# Antibody Fv variants against a Toprim domain-containing protein from Nitrososphaerota

The binder covered a surface of the target, a Toprim domain-containing protein from Nitrososphaerota, made up of an acidic helix, neighbouring strands and loops, and a second helix bearing methionine and arginine. All structures and changes in binding were computed, and none was checked by experiment.

Target sequence: MKEIVRYLNESCDEGAVILVEGVSDRKALLERGVKGKIITLHEFLRNFKTDIKGLKLITLLDLDREGENILRRIEEKYSTLLRLDNSARMRLRMTQRYKRGLRTIHQIFMPP

Starting Fv: VH: EVQLQQSGPELVQPGASVKISCKTSGYNANYFRTHWVKQSHGKSLEWIGGINMEKGKTSYKQSFKDKATLTVDKSSSTAYMELNSLTSEDSAVYYCATNFFLYWGQGTLVTVSA VL: DILLTQSPAILSVSPGERVSFSCRASQSIFYNLHWFQQRINGSPRLLIEYASKSLSGIPSRFSGSGSGTDFTLTINSVESEDIADYYCQQSYSRPYTFGSGTKLEIK

Structure prediction before any mutation:
Amino acid sequence: MKEIVRYLNESCDEGAVILVEGVSDRKALLERGVKGKIITLHEFLRNFKTDIKGLKLITLLDLDREGENILRRIEEKYSTLLRLDNSARMRLRMTQRYKRGLRTIHQIFMPP
Amino acid sequence: EVQLQQSGPELVQPGASVKISCKTSGYNANYFRTHWVKQSHGKSLEWIGGINMEKGKTSYKQSFKDKATLTVDKSSSTAYMELNSLTSEDSAVYYCATNFFLYWGQGTLVTVSA
Amino acid sequence: DILLTQSPAILSVSPGERVSFSCRASQSIFYNLHWFQQRINGSPRLLIEYASKSLSGIPSRFSGSGSGTDFTLTINSVESEDIADYYCQQSYSRPYTFGSGTKLEIK
């Protein structure tokens, strides 16, 4: 978990923005020590047009079926406009909380 | 479209300093970092460090901390790299690039004469 | 620091041949591996990001694969304009590092 938070913080220092599904996910990331810019799905869908061209977006969507469907739709619509980074989300599958069955971002990142 | 234009080639003597510029043109709010990369003749690319063009916050590869100084002039959208105490080992082409190495300058040749 | 080892140093092939470039990381970097092309007297150009995602405008003959420590760039039918040096680069952690490069030559 510390390595994932380090990666997120370095990436956001480089200009990446983190996408989560909801405000509880953002809160858990902030409480876990993430310092970068975090936007929710609703904020993303309302606010983003051509001024997001080339933006690196770190996708931290829930690791359940609904989160996978949302990710697929984002890839279909935005993959040529944005630079999508799914690597952190994929790494969450190696965490103990994921192995114990937790699938939402706020559950996985909730402080001990 | 974002474009990076670097200053011209430099021929300098050992022990001197050199300051290279990298001017960004074309607007995109998401490209606000400038990275610097060294390429010695016949060798690979080496990341030196980067600077936030808005805030001036820097990051350096440890081996370059005492060699390179990165600055920015926000009003002209120009990043600078100063290399100090030059030796023949510093002779290289130096590139600037944006966030995530997407857009690159044309390179600046620095030659340190013996 | 994460070492990226590219092999071979030189690939010499005929036009139309399939060619593959190898990059090995000294530790797992997951998918945080990117490929660059640098033509003679040119700046590096990003071709592939996150191991396999081609950037817009990159010819479809270029593809990337791999994850973890072993990565491959493939040109399925080499053209004369592909004469260049090819570098891998990792974005997993600072300091960011580049591989030693592979020079592509056309017979």

Binder residues carry the prefix HC (heavy chain) or LC (light chain), and unprefixed residues belong to the target. Numbering is sequential along each chain and follows no antibody scheme. Each variant was built from and compared with the current lead, initially the starting Fv.

(1) The binder with HC A29→L and HC R33→F, both in CDR-H1, was a predicted hit comparable to the current lead. The arginine had formed salt bridges with target D13 and E14, whereas phenylalanine only lay against E14. The leucine reached D51, and some LC contacts with the acidic helix lapsed. The arginine's charge appeared dispensable, but neither edit was kept.

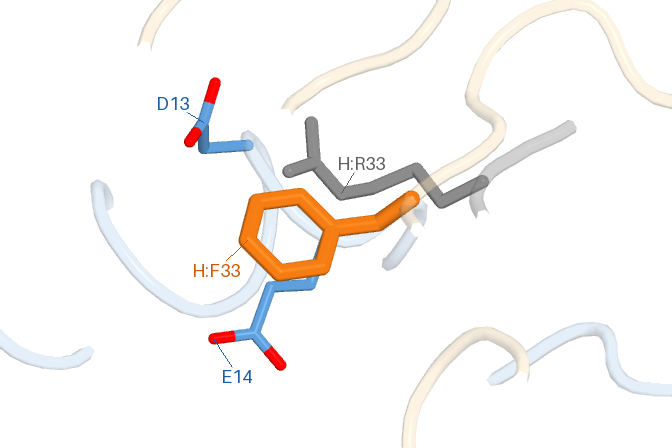
HC R33→F beside target D13 and E14, with the old side chain in gray, the new one in orange and target residues in blue. Here and below, any dashes link polar atoms that lie close in one sampled model; the text follows the consensus of the predictions, so the two can differ.

(2) Introducing HC N99→D (CDR-H3) and LC S91→R (CDR-L3) gave a large decline in predicted binding. The asparagine had hydrogen-bonded to the backbone of target E14, and the serine had grazed Y7. The variant could not be placed reliably on the target. An acid near E14 or a bulky arginine near Y7 may have been responsible.

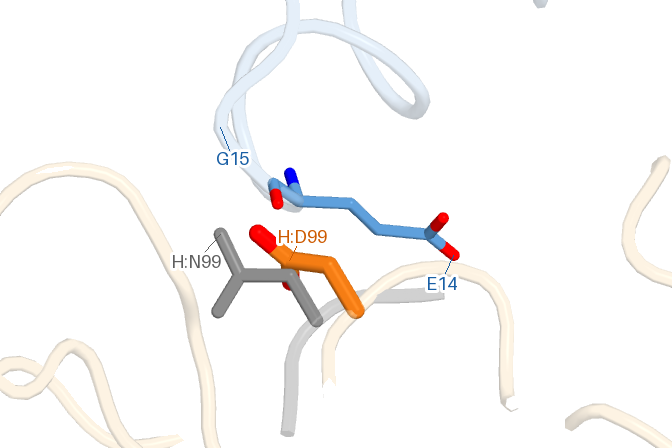
HC N99→D near target E14 and G15.

(3) In the variant with HC K55→T, LC Y31→N and LC Y92→I, modelled recognition of the target was intact. LC N31, in CDR-L1, preserved the contact with M90, touched S87 and hydrogen-bonded to N86. LC I92 stayed against R91 but lacked the tyrosine's hydrogen bonds. HC position 55 made no lasting contact either way. Gains and losses seemed to balance, and the lead was unchanged.

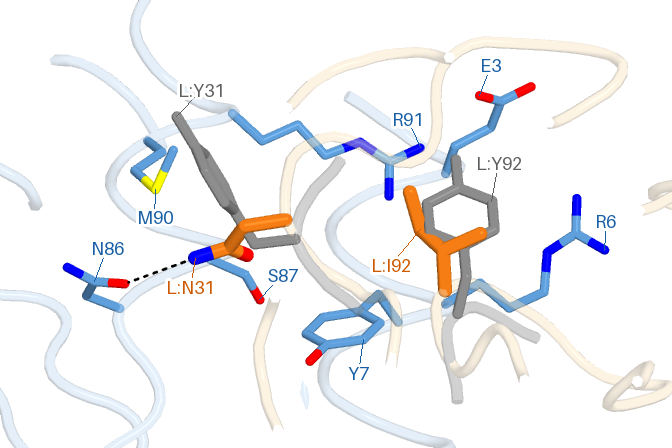
LC Y92→I and LC Y31→N near target Y7, N86, S87, M90 and R91.

(4) With HC N30→Y and LC R94→H, the binder was predicted to be a much weaker hit. The tyrosine rested against target I52 and L55, giving up the asparagine's hydrogen bonds to the D51 and K53 backbone. In CDR-L3, the arginine had paired with D13 and E14, but histidine, shorter and mostly neutral, scarcely reached the helix. Either loss could have contributed.

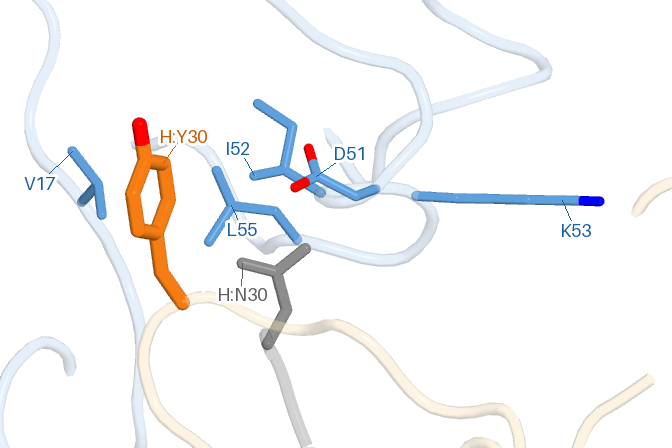
HC N30→Y beside target D51, I52, K53 and L55.

(5) Combining HC A29→L, HC R33→F and LC I29→V produced no real shift in predicted binding. HC F33 again traded salt bridges for contact with target E14, and neither chain's residue 29 engaged the target steadily. HC N52 gained a hydrogen bond to the D13 backbone, while HC N30 lost contact with K53 and L55. The edits were set aside.

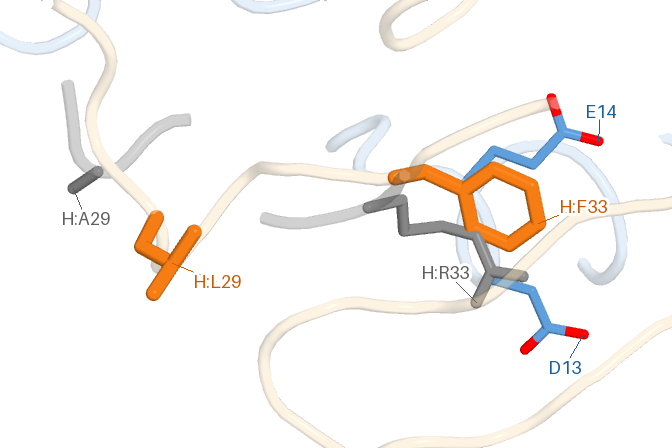
HC R33→F and HC A29→L, shown with target D13 and E14.

(6) In the HC N99→K, LC R94→I variant, computed recognition was poorer. HC residue 99 left the backbone of target E14 for hydrogen bonds with K53 and R83. The isoleucine maintained contact with E10 but could not form salt bridges with D13 and E14. As in variant 4, removing a positive charge from this acidic patch was a plausible cause.

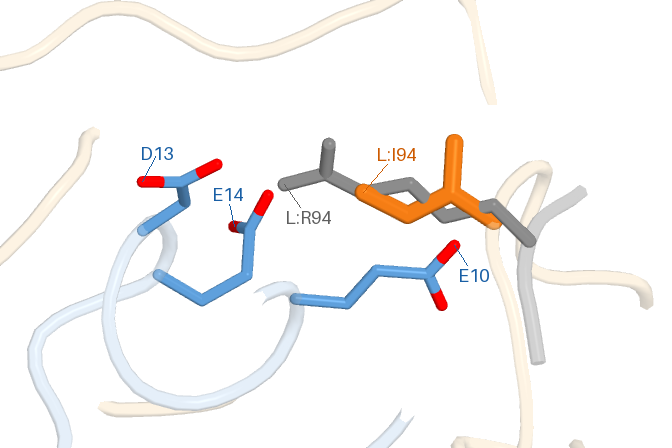
LC R94→I facing target E10, D13 and E14.

(7) The binder carrying HC N30→M, LC N32→K and LC Y96→H was a far weaker hit in the prediction. The original residues had hydrogen-bonded, respectively, to the target's D51 and K53 backbone, to Y7 and S87, and to E14. No dependable binding arrangement emerged, so the damage could not be traced to one edit.

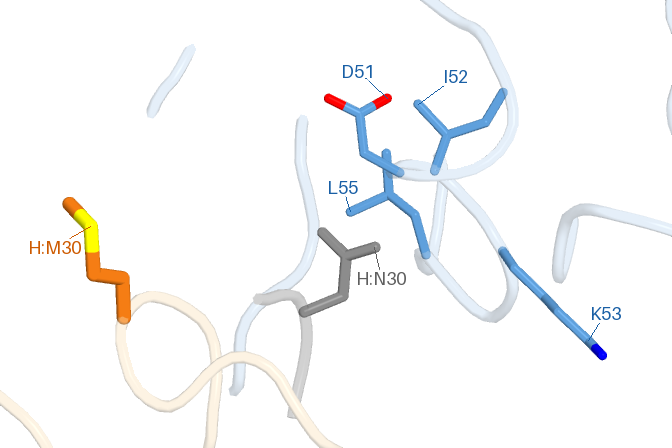
HC N30→M near target D51, K53 and L55, with the variant laid onto the earlier design's pose.

(8) Introducing HC F32→N and HC N99→Y left expected binding about the same. The phenylalanine's contact with target G15 disappeared, and HC residue 99 exchanged its bond to E14 for a backbone bond to R83. New hydrogen bonds from HC N28 and HC Y31 to the D51 and K56 backbone may have compensated. The lead was retained.

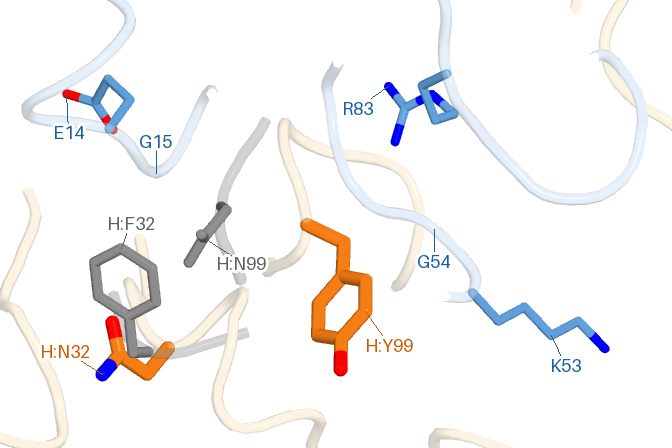
HC N99→Y and HC F32→N near target E14, G15 and R83.

(9) In the HC L102→K, LC F30→N variant, predicted recognition was much poorer. The leucine in CDR-H3 had lain against target R83, which lysine hardly touched, perhaps because like charges repel. In CDR-L1, asparagine bonded to the S87 backbone but abandoned the phenylalanine's contact with R91. Both edits removed nonpolar surface from beside a target arginine.

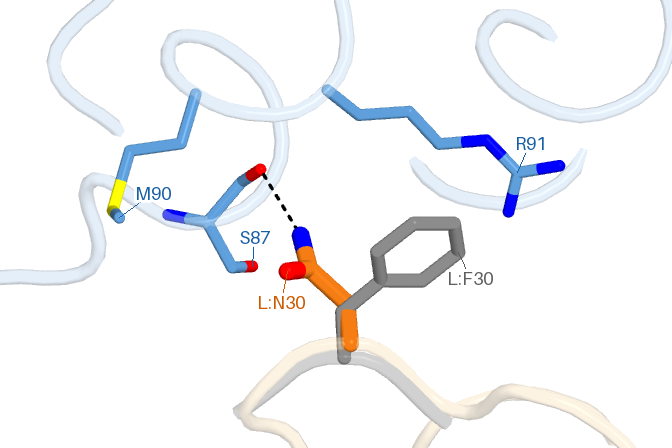
LC F30→N beside target S87, M90 and R91.

(10) The binder with HC F32→V and HC R33→F was a stronger predicted hit. The valine only brushed target E14 and G15, while the new ring lay across D13 and E14 in place of the salt bridges. HC N52 bonded to the D13 backbone, and HC N99 and HC F100 gained packing against E14 and S11. Since HC R33→F had brought no gain in variants 1 and 5, the smaller neighbour may have helped it settle, although valine was never tested alone. This variant became the current lead.

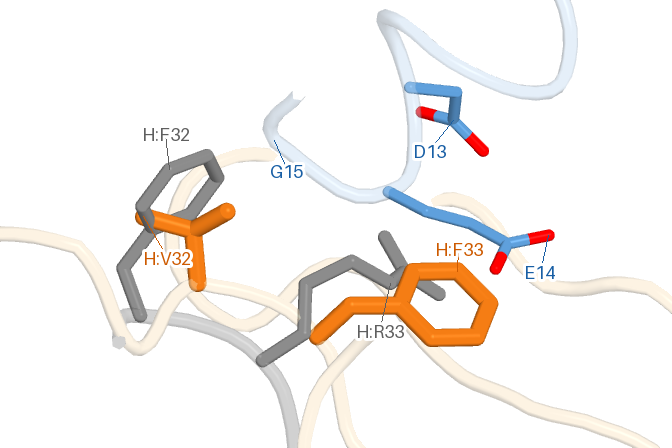
HC R33→F and HC F32→V beside target D13, E14 and G15.

(11) Adding HC L102→Y and LC L55→E brought no shift in modelled binding. The tyrosine kept the contact with target R83 and hydrogen-bonded to K56. The glutamate, in CDR-L2, formed a salt bridge with R83, which leucine had only skimmed. Packing at G15 and E14 was reduced elsewhere, possibly cancelling these gains, and the edits were not adopted.

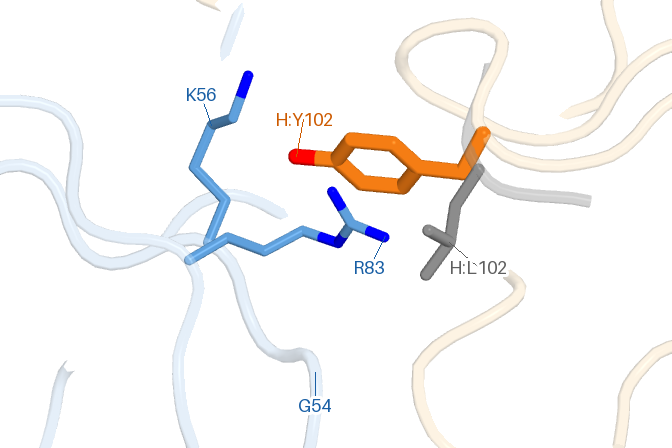
HC L102→Y near target G54, K56 and R83.

(12) In the variant with LC Y31→N, LC S91→G and LC Y92→I, predicted recognition was better. LC N31 still touched target M90, and glycine, like serine, hardly met Y7. LC Y92 had contacted E3 and R91, whereas isoleucine settled against Y7. LC F30 also gained contact with M90. Smaller side chains may have allowed a closer fit. Variant 3 had shared both tyrosine edits without benefit, suggesting a role for the glycine or the remodelled CDR-H1. All three edits were carried into the new lead.

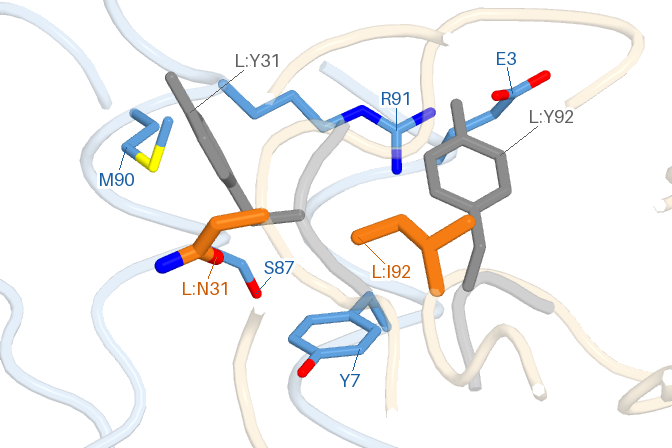
LC Y92→I and LC Y31→N near target E3, Y7, M90 and R91.

(13) With HC F100→I, LC F30→D and LC G91→T, the binder was a weaker predicted hit. HC F100 had covered target E14, G15, A16 and K56, while isoleucine lay against G54 and R83. The aspartate formed a salt bridge with R91 but relinquished M90 and M94, probably a poor exchange on this partly nonpolar patch. The threonine added little contact.

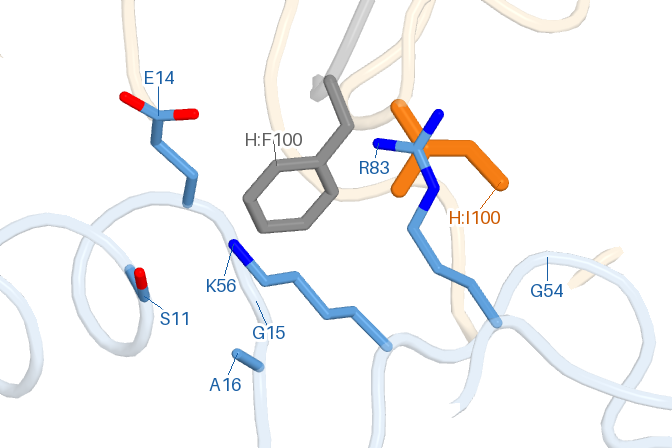
HC F100→I among target E14, G15, A16, G54, K56 and R83.

(14) Introducing LC F30→I and LC Y50→W led to a decline in computed binding. The isoleucine touched the same target residues as phenylalanine: M90, R91 and M94. In CDR-L2, tryptophan spread onto R83 and L84 and still bonded to D85, but lost the hydrogen bond to K56. LC I92 also left Y7. The contacts did not clearly explain the decline.

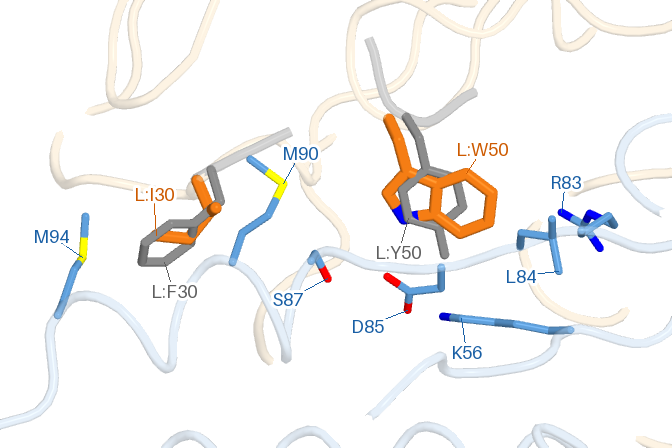
LC Y50→W and LC F30→I near target K56, D85, M90 and M94.

(15) In the variant with HC N30→T, HC N99→P and HC F100→A, recognition was predicted to be intact. The threonine stayed against target L55, and HC N28 took over the bond to the K53 backbone. Proline gave up E14 for a backbone bond to R83, and alanine shed the ring's broad packing. The contacts did not explain why so much loss was tolerated. The lead stood.

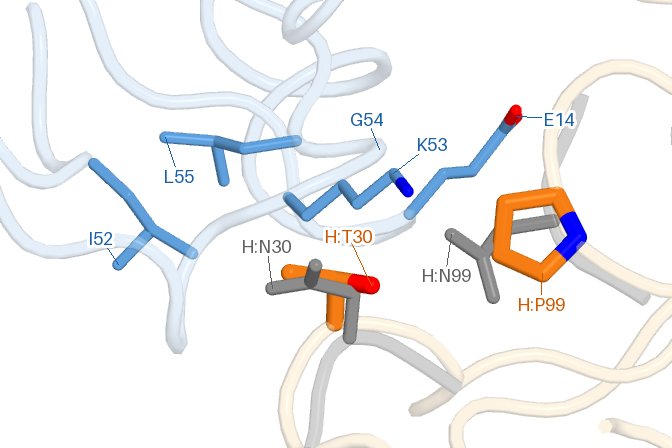
HC N30→T and HC N99→P near target E14, K53 and L55.

(16) The binder with HC L102→V and LC Y96→F was a comparable predicted hit. Valine met target R83 as leucine had. In CDR-L3, phenylalanine remained against E14 without the tyrosine's hydrogen bond, suggesting that the hydroxyl was dispensable. Neither edit was retained.

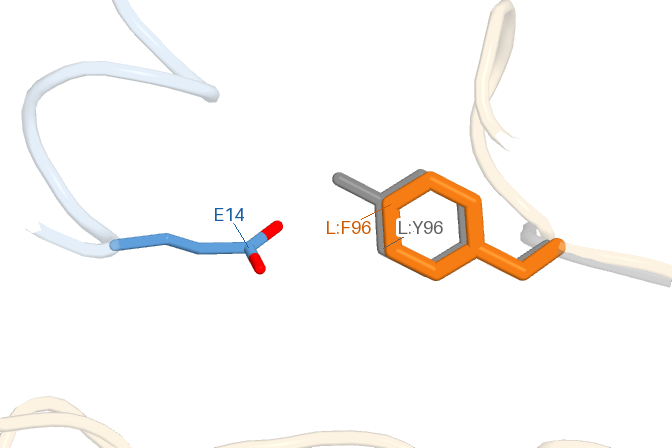
LC Y96→F beside target E14.

(17) Introducing LC G91→L, LC I92→L and LC R94→V lowered predicted binding. Both leucines made only glancing contact with target Y7, against which the isoleucine had rested. Valine touched E10 but lost the salt bridge to E14. The result was consistent with a need for LC R94, although the other edits may have shared the cost.

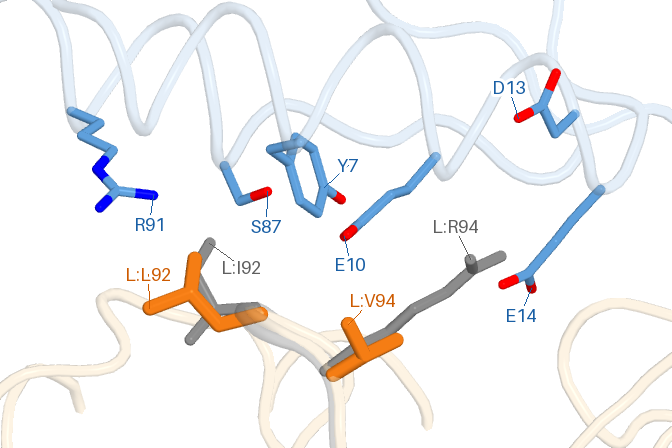
LC R94→V and LC I92→L near target Y7, E10 and E14.

(18) In the variant with HC L102→P, LC Y50→L and LC I92→T, modelled recognition was essentially unchanged. Proline preserved the contact with target R83. Leucine lay against D85 without the tyrosine's hydrogen bonds to K56 and D85, and threonine largely withdrew from Y7. These contacts therefore seemed individually inessential, but the lead was not displaced.

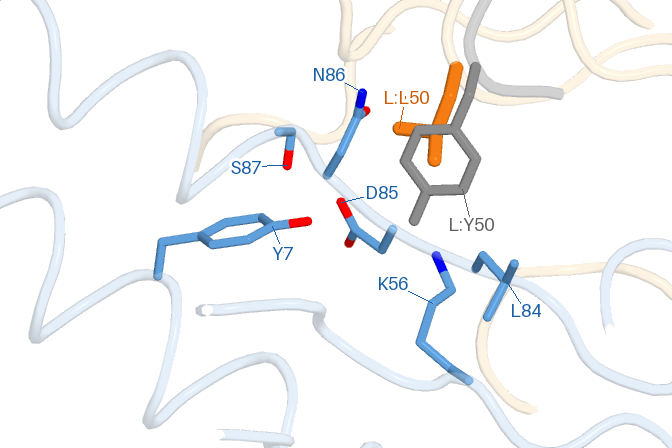
LC Y50→L near target K56, L84 and D85.

The best design overall was variant 12, which combined HC F32→V and HC R33→F with LC Y31→N, LC S91→G and LC Y92→I. Its interface was modelled with confidence, and its predicted binding was far better than that of the starting Fv.

Final Fv: VH: EVQLQQSGPELVQPGASVKISCKTSGYNANYVFTHWVKQSHGKSLEWIGGINMEKGKTSYKQSFKDKATLTVDKSSSTAYMELNSLTSEDSAVYYCATNFFLYWGQGTLVTVSA VL: DILLTQSPAILSVSPGERVSFSCRASQSIFNNLHWFQQRINGSPRLLIEYASKSLSGIPSRFSGSGSGTDFTLTINSVESEDIADYYCQQGISRPYTFGSGTKLEIK

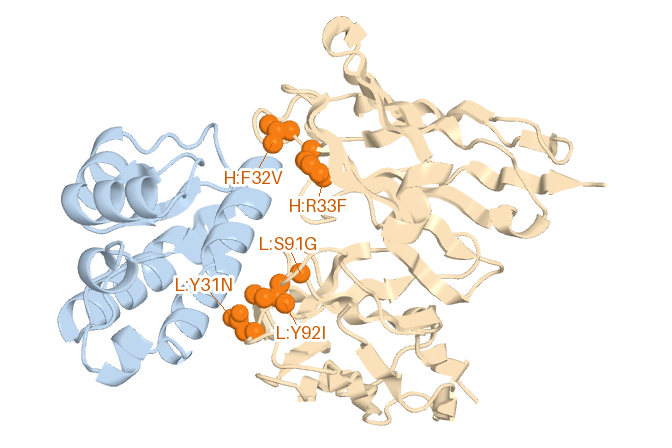
The final complex, with the target in pale blue, the binder in pale orange and side chains differing from the start as orange spheres.

The predictions favored a binder that surrounded target E14 with rings (HC F33, HC F100 and LC Y96), hydrogen-bonding groups (HC H35 and HC N99) and the positive charge of LC R94. They also favored an aromatic LC F30 across M90, R91 and M94. Every variant that replaced LC R94 or LC F30 fared worse, although always alongside other edits. Smaller residues at HC 32, LC 31 and LC 92, with glycine at LC 91, accompanied the gains.

Around target K56, R83 and D85, the final design used HC L102, LC E49 and LC Y50, with latitude for other uncharged residues at HC 102 and for leucine at LC 50. A small polar residue at HC 30 suited the loop at K53 and L55. On the evidence of combined edits, the predictions argued against long or bulky residues at HC 30, charge at HC 99, lysine at HC 102, tryptophan at LC 50 and anything larger than serine at LC 91.